Designing a minibinder against CheW

Our target was the chemotaxis protein CheW from Campylobacterota.

Target sequence: MENNRDKAVSSSKITEFMTFELGAMKYAIELPKIKEILTYPDNITTLPNTSKWVKGLINSRGEVVPILDIRIKFNTGPAVYDENTSIITVITEDKRMIGIVVDLVDDVQKLDTSMLAQVAEMGSAIPPKYLKGYVRLDNNQMLVIMDIERVVDKEELQD

Starting binder sequence: SPLLESLAEAIATVKDFVPDPVEFAKSVIERIRNGGGKQFQMPDEKEEAIEAVREILEEVRRAAQ

Backbone model:
């Protein structure tokens, strides 16, 4: 009896997510994975012989961060660089620091991760293997939970 | 230096997202040699930066064998 109540309570997980936009869809990444959010700068240090989605490097307060434009990787829409364009710097489980370029950063949402639904037929430009699921918000808006570890996996050049 | 280590880690990360990691690393060495060090705010650590990237190049070569 006690074990069932304890397990039920300890299984609920409320996690904060940072929401952002890519093309016509809203996405989210767990806030604890995010180190910082920056406006896309006017000058990035480019690197030779890279893939198109590898924009280059920035120096953020003494830390060098590679910048990957995931809009180009997933073809979610035009990769426009304007005043809304943002870099979300994440720290992966294997301690890599990586900045991803997004159209617009929105807001923090508190979500119960047990509420995630499967992403079988969503119309997202991002393939399901890069997604953890989705949540329908109170305003009937859909929020797609991105698996950032999968998106920036070392073996990502394969489909 | 902490900045040098951060640069090396960033280059090591990028090598996993390029089509030819060997040519990438060689090109980065050339870019640093030709004055790229000041773009990373390391004008006095040019040779150390080159050596750090050379170690990455050798690691990539061993993994390809």
């Amino acid at each position: 009896m006690e074990n069932n109540r304890d397990k039920a309570v300890s299984s609920s997980k409320i996690t904060e997510f940072m929401t952002f936009e890519l093309g016509a869809m809203k996405y989210a990444i767990e806030l604890p994975k995010i180190k910082e959010i920056l406006t896309y700068p006017d000058n990035i240090t480019t690197l030779p012989n890279t893939s198109k989605w590898v924009k280059g490097l920035i120096n953020s307060r003494g830390e060098v961060v590679p910048i990957l434009d995931i809009r180009i990787k997933f073809n979610t829409g035009p990769a426009v660089y304007d005043e809304n364009t943002s870099i979300i710097t994440v720290i992966t489980e294997d301690k890599r620091m990586i900045g991803i370029v997004v159209d617009l950063v929105d807001d923090v949402q508190k979500l119960d991760t047990s509420m995630l639904a499967q992403v079988a037929e969503m119309g997202s430009a991002i393939p399901p293997k890069y997604l953890k699921g989705y949540v329908r918000l109170d305003n009937n808006q859909m929020l797609v939970i991105m698996d950032i570890e999968r998106v920036v996996d070392k073996e990502e050049l394969q489909d | 230096s902490p900045l040098l280590e951060s640069l090396a880690e960033a280059i090591a990360t990028v090598k996993d997202f390029v089509p030819d990691p060997v040519e990438f690393a060689k090109s980065v060495i050339e870019r640093i040699r030709n004055g790229g060090g000041k773009q990373f705010q390391m004008p006095d650590e040019k040779e150390e930066a080159i050596e750090a990237v050379r170690e990455i190049l050798e690691e990539v070569r061993r993994a390809a064998q």

The structures and binding outcomes you will see all came from computer prediction, and none was measured experimentally.

We began in the binder's second helix, with phenylalanine 24 to tryptophan. The phenylalanine rested against the target's Leu47 and Thr50. The predicted effect was strongly negative, and the starting design remained the current lead. No reliable bound arrangement emerged, so we could only suspect that the larger double ring did not fit there.

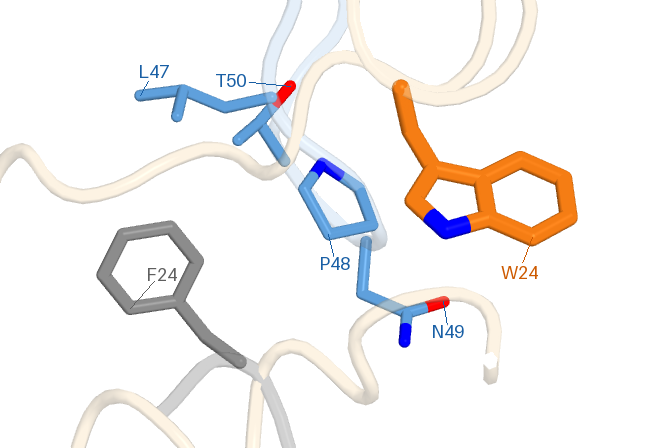
Phenylalanine 24 to tryptophan, overlaid on the lead's pose by target residues Leu47 to Thr50, with the old side chain gray, the new one orange and the target blue. Throughout, dashed lines are the polar contacts of just the one model drawn; the text counts only contacts that most of the models share.

Next came proline 19 to leucine, in the loop between the binder's first two helices. The proline only grazed the target's Asn49, Thr50 and Ser51. This variant ranked far lower and could not be placed on the target with confidence. Proline restricts the backbone, so its job may have been to hold the loop in shape.

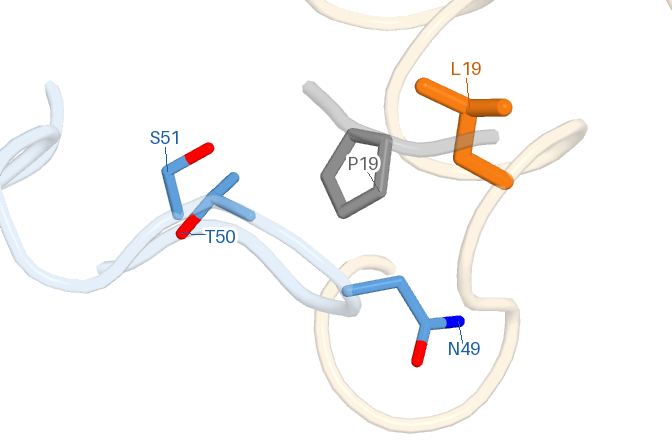
Proline 19 to leucine, overlaid on the lead's pose by the target's Asn49, Thr50 and Ser51.

Returning to the ring that lay on the target's Leu47 and Thr50, we had phenylalanine 24 to leucine. It was a much poorer predicted binder, with no dependable pose. Leucine is hydrophobic too, which suggested that the site cared about shape as well as greasiness.

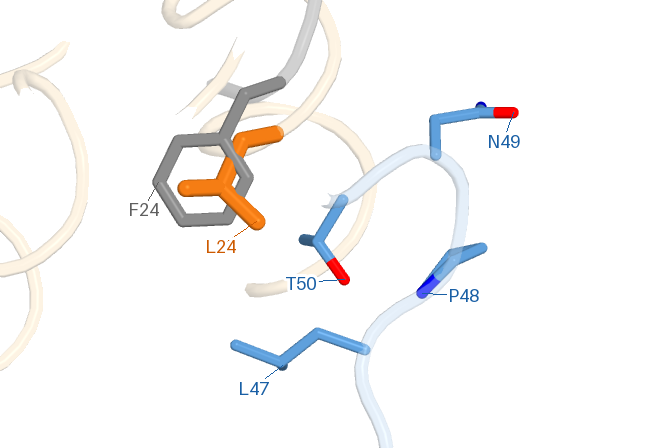
Phenylalanine 24 to leucine, with target residues Leu47 to Thr50.

One turn along that helix was serine 27 to asparagine. The serine touched the target's Pro48 and hydrogen-bonded to Asn49. The modelled interaction got much weaker. Asparagine kept the Pro48 contact but lost the hydrogen bond, perhaps because its polar group reached too far. The binder's Ile11 also left the target's Leu47, and new contacts from binder Gln39 to Ile58 and Asn59 evidently did not compensate.

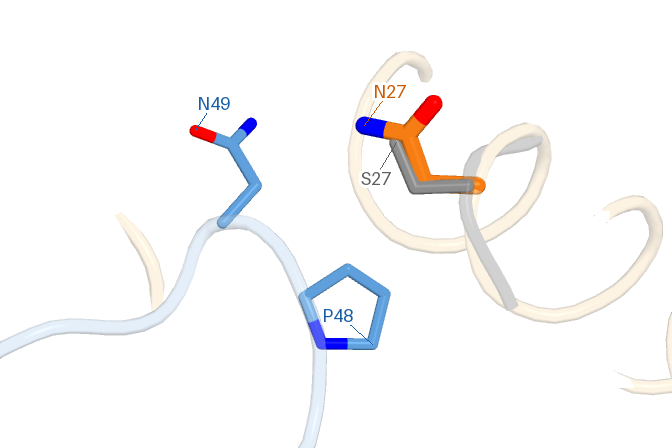
Serine 27 to asparagine, with the target's Pro48 and Asn49.

Then we had phenylalanine 24 to tyrosine, adding a hydroxyl to the ring that met the target's Leu47 and Thr50. The variant ranked far below the current lead, and its placement was uncertain. The starting design seemed sensitive to changes here, though without a trustworthy structure we could not say why.

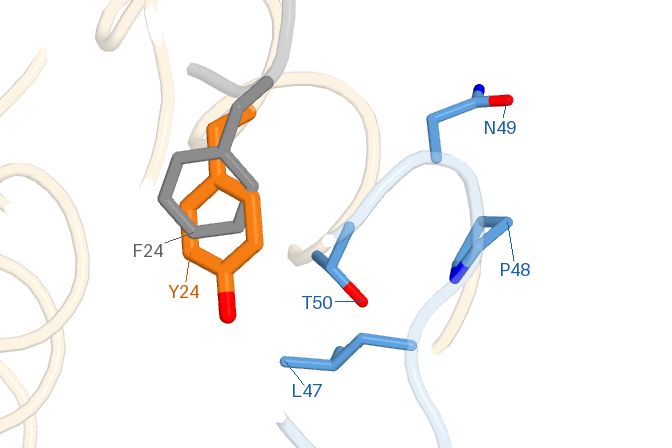
Phenylalanine 24 to tyrosine, with target residues Leu47 to Thr50.

In the first helix, leucine 7 to valine altered a side chain that leaned on the target's Val64. The predicted effect was heavily negative, and no convincing complex formed in the model. Valine is shorter and branches close to the backbone, so it may have fallen short of Val64 or unsettled the helix.

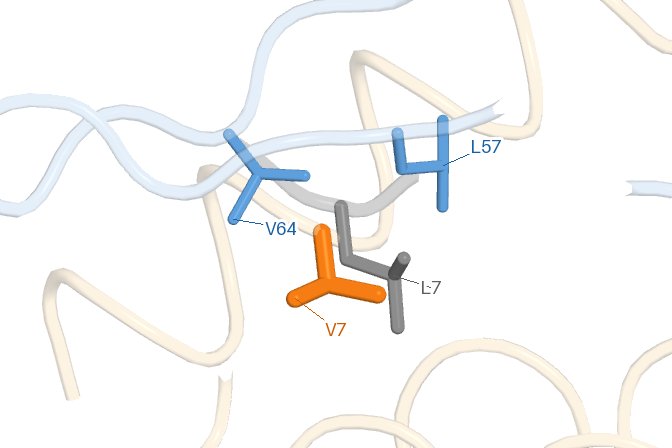
Leucine 7 to valine, with the target's Leu57 and Val64.

Now consider arginine 31 to methionine, in the second helix. The arginine hydrogen-bonded to the backbone of the target's Thr46 and lay against Pro48. The modelled interaction got much stronger, and this variant became the current lead. Methionine gave up the hydrogen bond and settled against Leu47. In the binder's nearby loop, Gln39 gained a backbone hydrogen bond to the target's Asn59, and Phe40 gained contact with Ile58 and Asn59. A flexible, uncharged side chain probably suited this hydrophobic patch better, and may have let the loop sit closer.

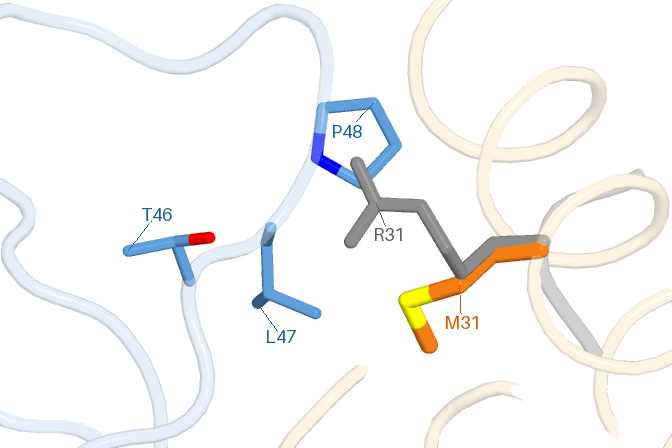
Arginine 31 to methionine, with the target's Thr46, Leu47 and Pro48.

The next variant paired alanine 10 to serine with glutamate 23 to proline. The alanine sat against the target's Val64 and Pro66, while the glutamate just brushed Asn49. Together they made a far poorer predicted binder. Serine kept only Val64, and proline still brushed Asn49. A hydroxyl could have been unwelcome on that nonpolar surface, or proline could have disturbed the second helix, but we could not separate the two.

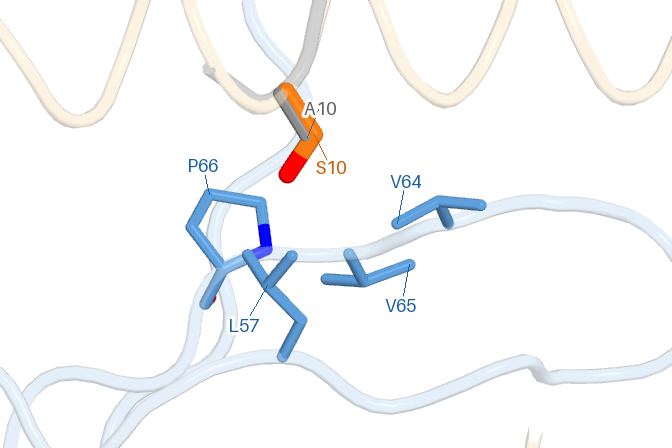
Alanine 10 to serine, with the target's Leu57, Val64, Val65 and Pro66.

Another pair was alanine 25 to leucine, in the second helix, and glutamine 41 to phenylalanine, in the loop beyond it. Neither old residue had a consistent target contact in the current lead, although Gln41 had hydrogen-bonded to the target's Asn59 in the starting design. This variant ranked higher and took over, carrying both substitutions forward alongside Met31. Neither new residue touched the target consistently, so contacts did not explain the gain. One or both may have improved the binder's own packing.

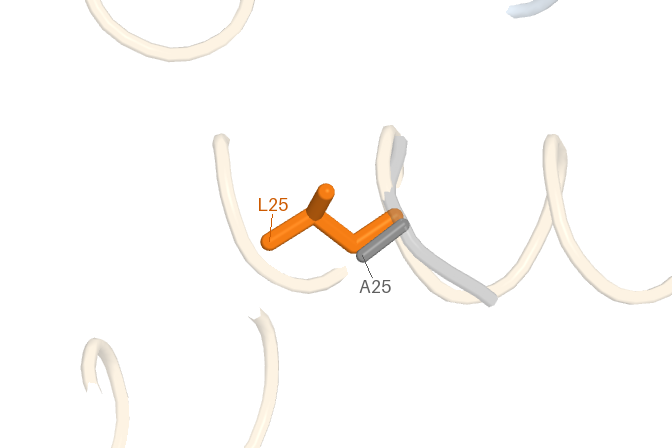
Alanine 25 to leucine, with no target residue near enough to be drawn.

Glutamate 23 to alanine removed a charge that made only glancing contact with the target's Asn49. The predicted effect was essentially neutral, and the current lead stayed. Alanine grazed the same residue, suggesting that the glutamate's charge contributed little.

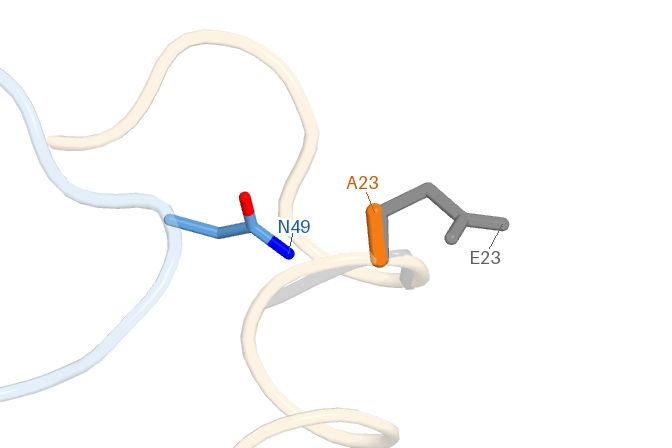
Glutamate 23 to alanine, with the target's Asn49.

With leucine 7 to methionine, we were back at the side chain resting on the target's Val64. The variant ranked about level with the current lead and was not adopted. Methionine scarcely reached Val64, while the binder's Ala10 picked up the target's Pro66. Unlike valine, methionine is long and comfortable in a helix, which might explain why it was tolerated, though the lead had also changed in between.

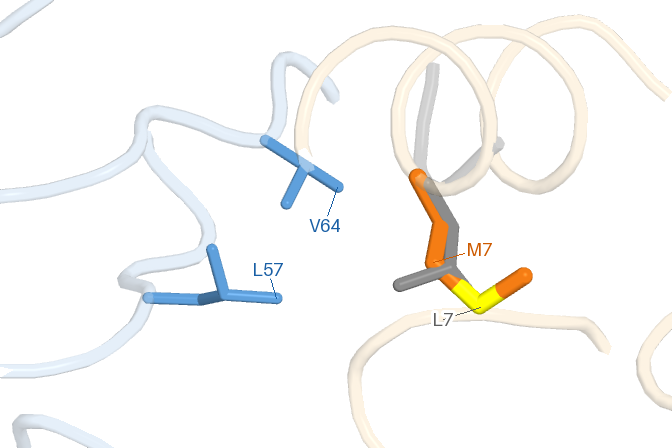
Leucine 7 to methionine, with the target's Leu57 and Val64.

Alanine 10 to tyrosine put a ring where a methyl group had met the target's Val64. The modelled interaction became far weaker. Tyrosine reached Leu47, Leu57 and Pro66, but the binder shifted. It made new contacts elsewhere while its Ser6 lost the hydrogen bond to Val64, its Leu7 left Val64, and its Ile11 left Leu47. The ring probably wedged the helix out of its seat, so a side chain touching more of the target was no guarantee of a better fit.

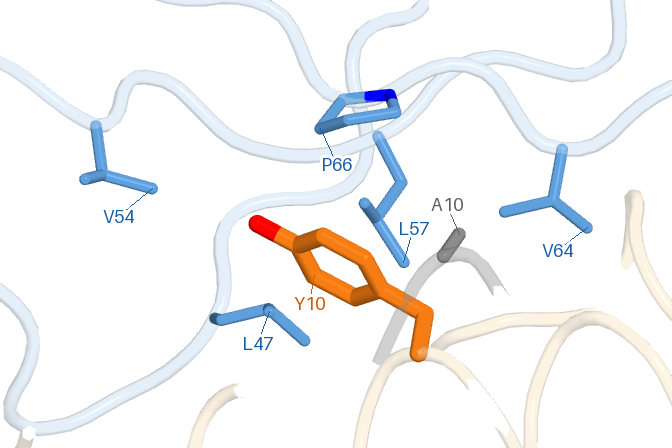
Alanine 10 to tyrosine, with the target's Leu47, Val54, Leu57, Val64 and Pro66.

We then had threonine 13 to isoleucine together with lysine 26 to glutamate. The threonine, in the first helix, lay on the target's Pro66 and Ile98, and the lysine had no regular target contact. Predicted binding was about the same, and neither substitution was kept. Isoleucine held those contacts and added Arg96, Glu26 stayed off the target, and the binder's Glu23 moved against Asn49. Both positions looked tolerant, unless opposing effects had cancelled.

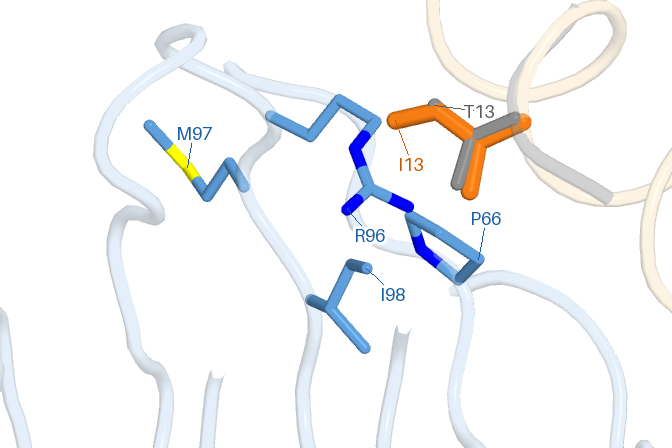
Threonine 13 to isoleucine, with the target's Pro66, Arg96, Met97 and Ile98.

Alanine 10 to leucine again changed the methyl group facing the target's Val64. This was a much poorer predicted binder, and the model could not settle on a pose. Taken with tyrosine, it suggested that the helix ran too close to the target here to admit a bulky side chain, even a hydrophobic one.

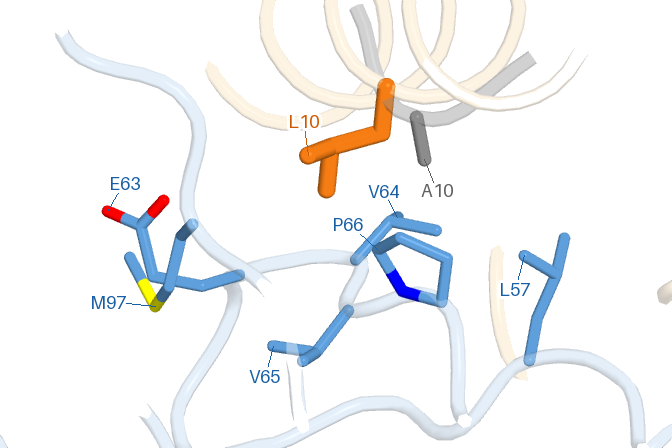
Alanine 10 to leucine, with the target's Leu57, Glu63 to Pro66 and Met97.

The following variant combined serine 6 to alanine and serine 27 to threonine. Ser6 touched the target's Val64 and hydrogen-bonded to its backbone, while Ser27 touched Pro48 and Asn49 and hydrogen-bonded to the latter. The predicted effect was negative. Alanine still touched Val64, threonine kept only Pro48, and the binder's Ala10 gained Pro66, but both hydrogen bonds were gone. Either loss could have been responsible. Notice that threonine has a hydroxyl and still did not reproduce serine's bond.

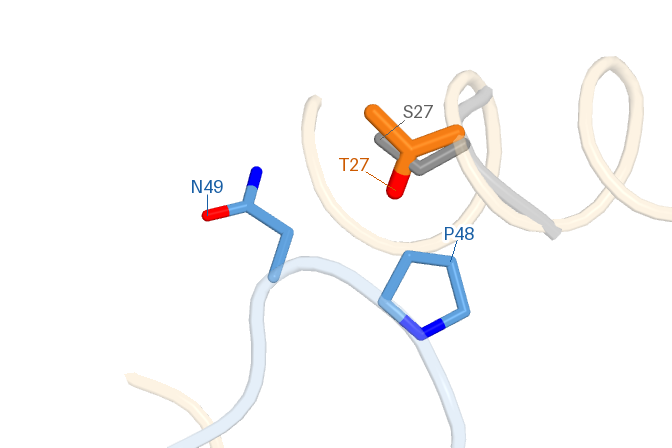
Serine 27 to threonine, with the target's Pro48 and Asn49.

Valine 18 to glycine removed a loop side chain that rested on the target's Thr50. The ranking hardly moved, and we kept the current lead. Glycine only skimmed Thr50, Ser51 and Leu157. Along the first helix, Ala10 gained the target's Pro66, Thr13 traded Pro66 for Arg96, and Ile11 lost Leu47. The valine seemed dispensable, perhaps because the helix could adjust.

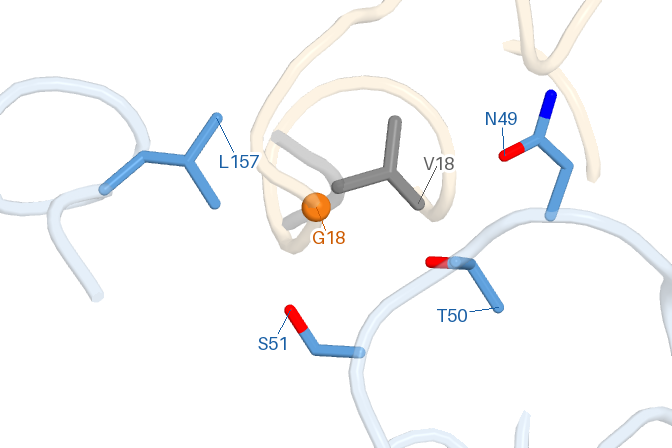
Valine 18 to glycine, with the target's Asn49, Thr50, Ser51 and Leu157.

Phenylalanine 40 to threonine changed a loop residue that spread across the target's Thr45, Leu57, Ile58, Asn59 and Val64. The modelled interaction got weaker. Threonine hydrogen-bonded to Thr45 and still touched Val64, but no longer covered the strand from Leu57 to Asn59. The new hydrogen bond was apparently a poor trade for the surface buried by the ring.

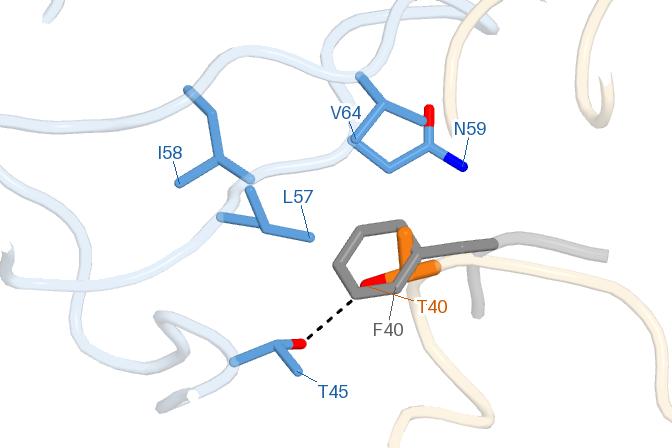
Phenylalanine 40 to threonine, with the target's Thr45, Leu57, Ile58, Asn59 and Val64.

Valine 14 to leucine came with serine 27 to phenylalanine. The valine contacted the target's Leu47 and Pro66, and the serine sat on Pro48 and Asn49, hydrogen-bonding to Asn49. This variant ranked lower. Leucine kept Pro66 and swapped Leu47 for Val54 and Leu57, while phenylalanine touched serine's partners without the hydrogen bond. The binder's Ala10 gained Pro66, but its Ile11 and Val28 lost Leu47 and Pro48, respectively. Added bulk at either site may have pushed the helices off that target loop.

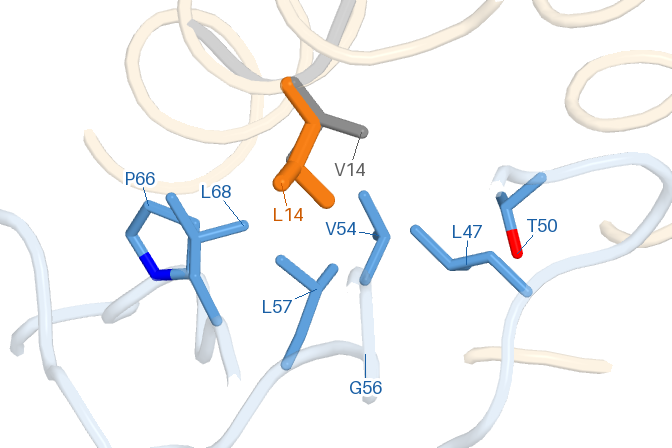
Valine 14 to leucine, with the target's Leu47, Thr50, Val54, Gly56, Leu57, Pro66 and Leu68.

Phenylalanine 24 to tyrosine then reappeared, accompanied by glutamine 39 to glutamate. The phenylalanine lay on the target's Leu47 and Thr50, and the glutamine hydrogen-bonded to Thr45 and, through its backbone, to Asn59. The predicted effect was close to neutral, so the current lead stood. Both new residues preserved those interactions, with glutamate also nestling against Thr45. The binder's Ala10 gained Pro66 and its Ile11 lost Leu47. Remember that tyrosine had ranked far lower in the starting design. The improved lead may have absorbed the change, or glutamate may have offset it.

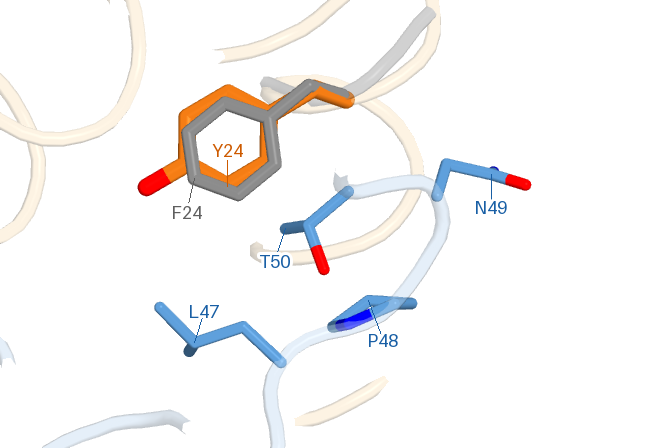
Phenylalanine 24 to tyrosine, with target residues Leu47 to Thr50.

The best design overall therefore carried arginine 31 to methionine, alanine 25 to leucine and glutamine 41 to phenylalanine. It was a far better predicted binder than the starting design, with a confidently modelled interface.

Final binder sequence: SPLLESLAEAIATVKDFVPDPVEFLKSVIEMIRNGGGKQFFMPDEKEEAIEAVREILEEVRRAAQ

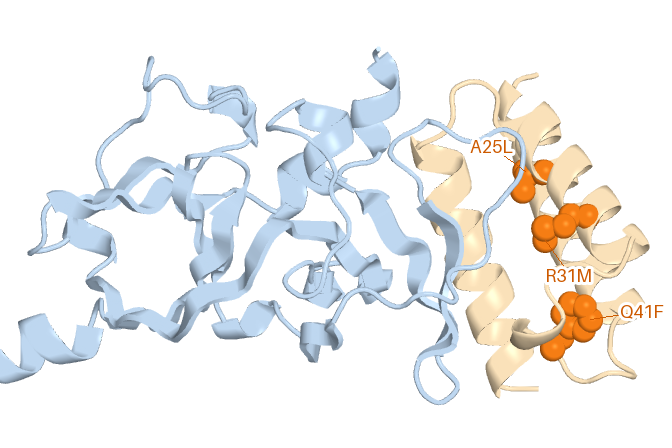
The whole final complex, with the target pale blue, the binder pale orange and the substituted side chains as orange spheres.

So what did this target want? The predictions favored close-fitting, nonpolar cover for its Leu47 and Pro48, supplied by the binder's Ile11, Val14, Phe24, Val28 and Met31. Methionine in place of arginine at 31 was the clearest gain. Phenylalanine was the safest choice at 24, where tryptophan and leucine ranked far lower and tyrosine was tolerated only in a later, altered background.

Along the target's Val64 and Pro66, the predictions favored a small alanine at binder position 10 and leucine or methionine at 7. They preferred the broad ring of Phe40 to a small polar residue, and serine at 27, where no replacement kept the hydrogen bond to the target's Asn49. The binder's Ser6 and Gln39 also supplied hydrogen bonds, and its Phe17 lay against the target's Trp53, Leu68 and Val152, although none of these was changed on its own. Leu25 and Phe41 were favored as a pair, without steady target contact.

Binder positions 18 and 23 had room for change, as apparently did 13 and 26. What the predictions warned against was bulk at 10, valine at 7, leucine in place of the loop's Pro19, and giving up well-placed hydrogen bonds with nothing better in return.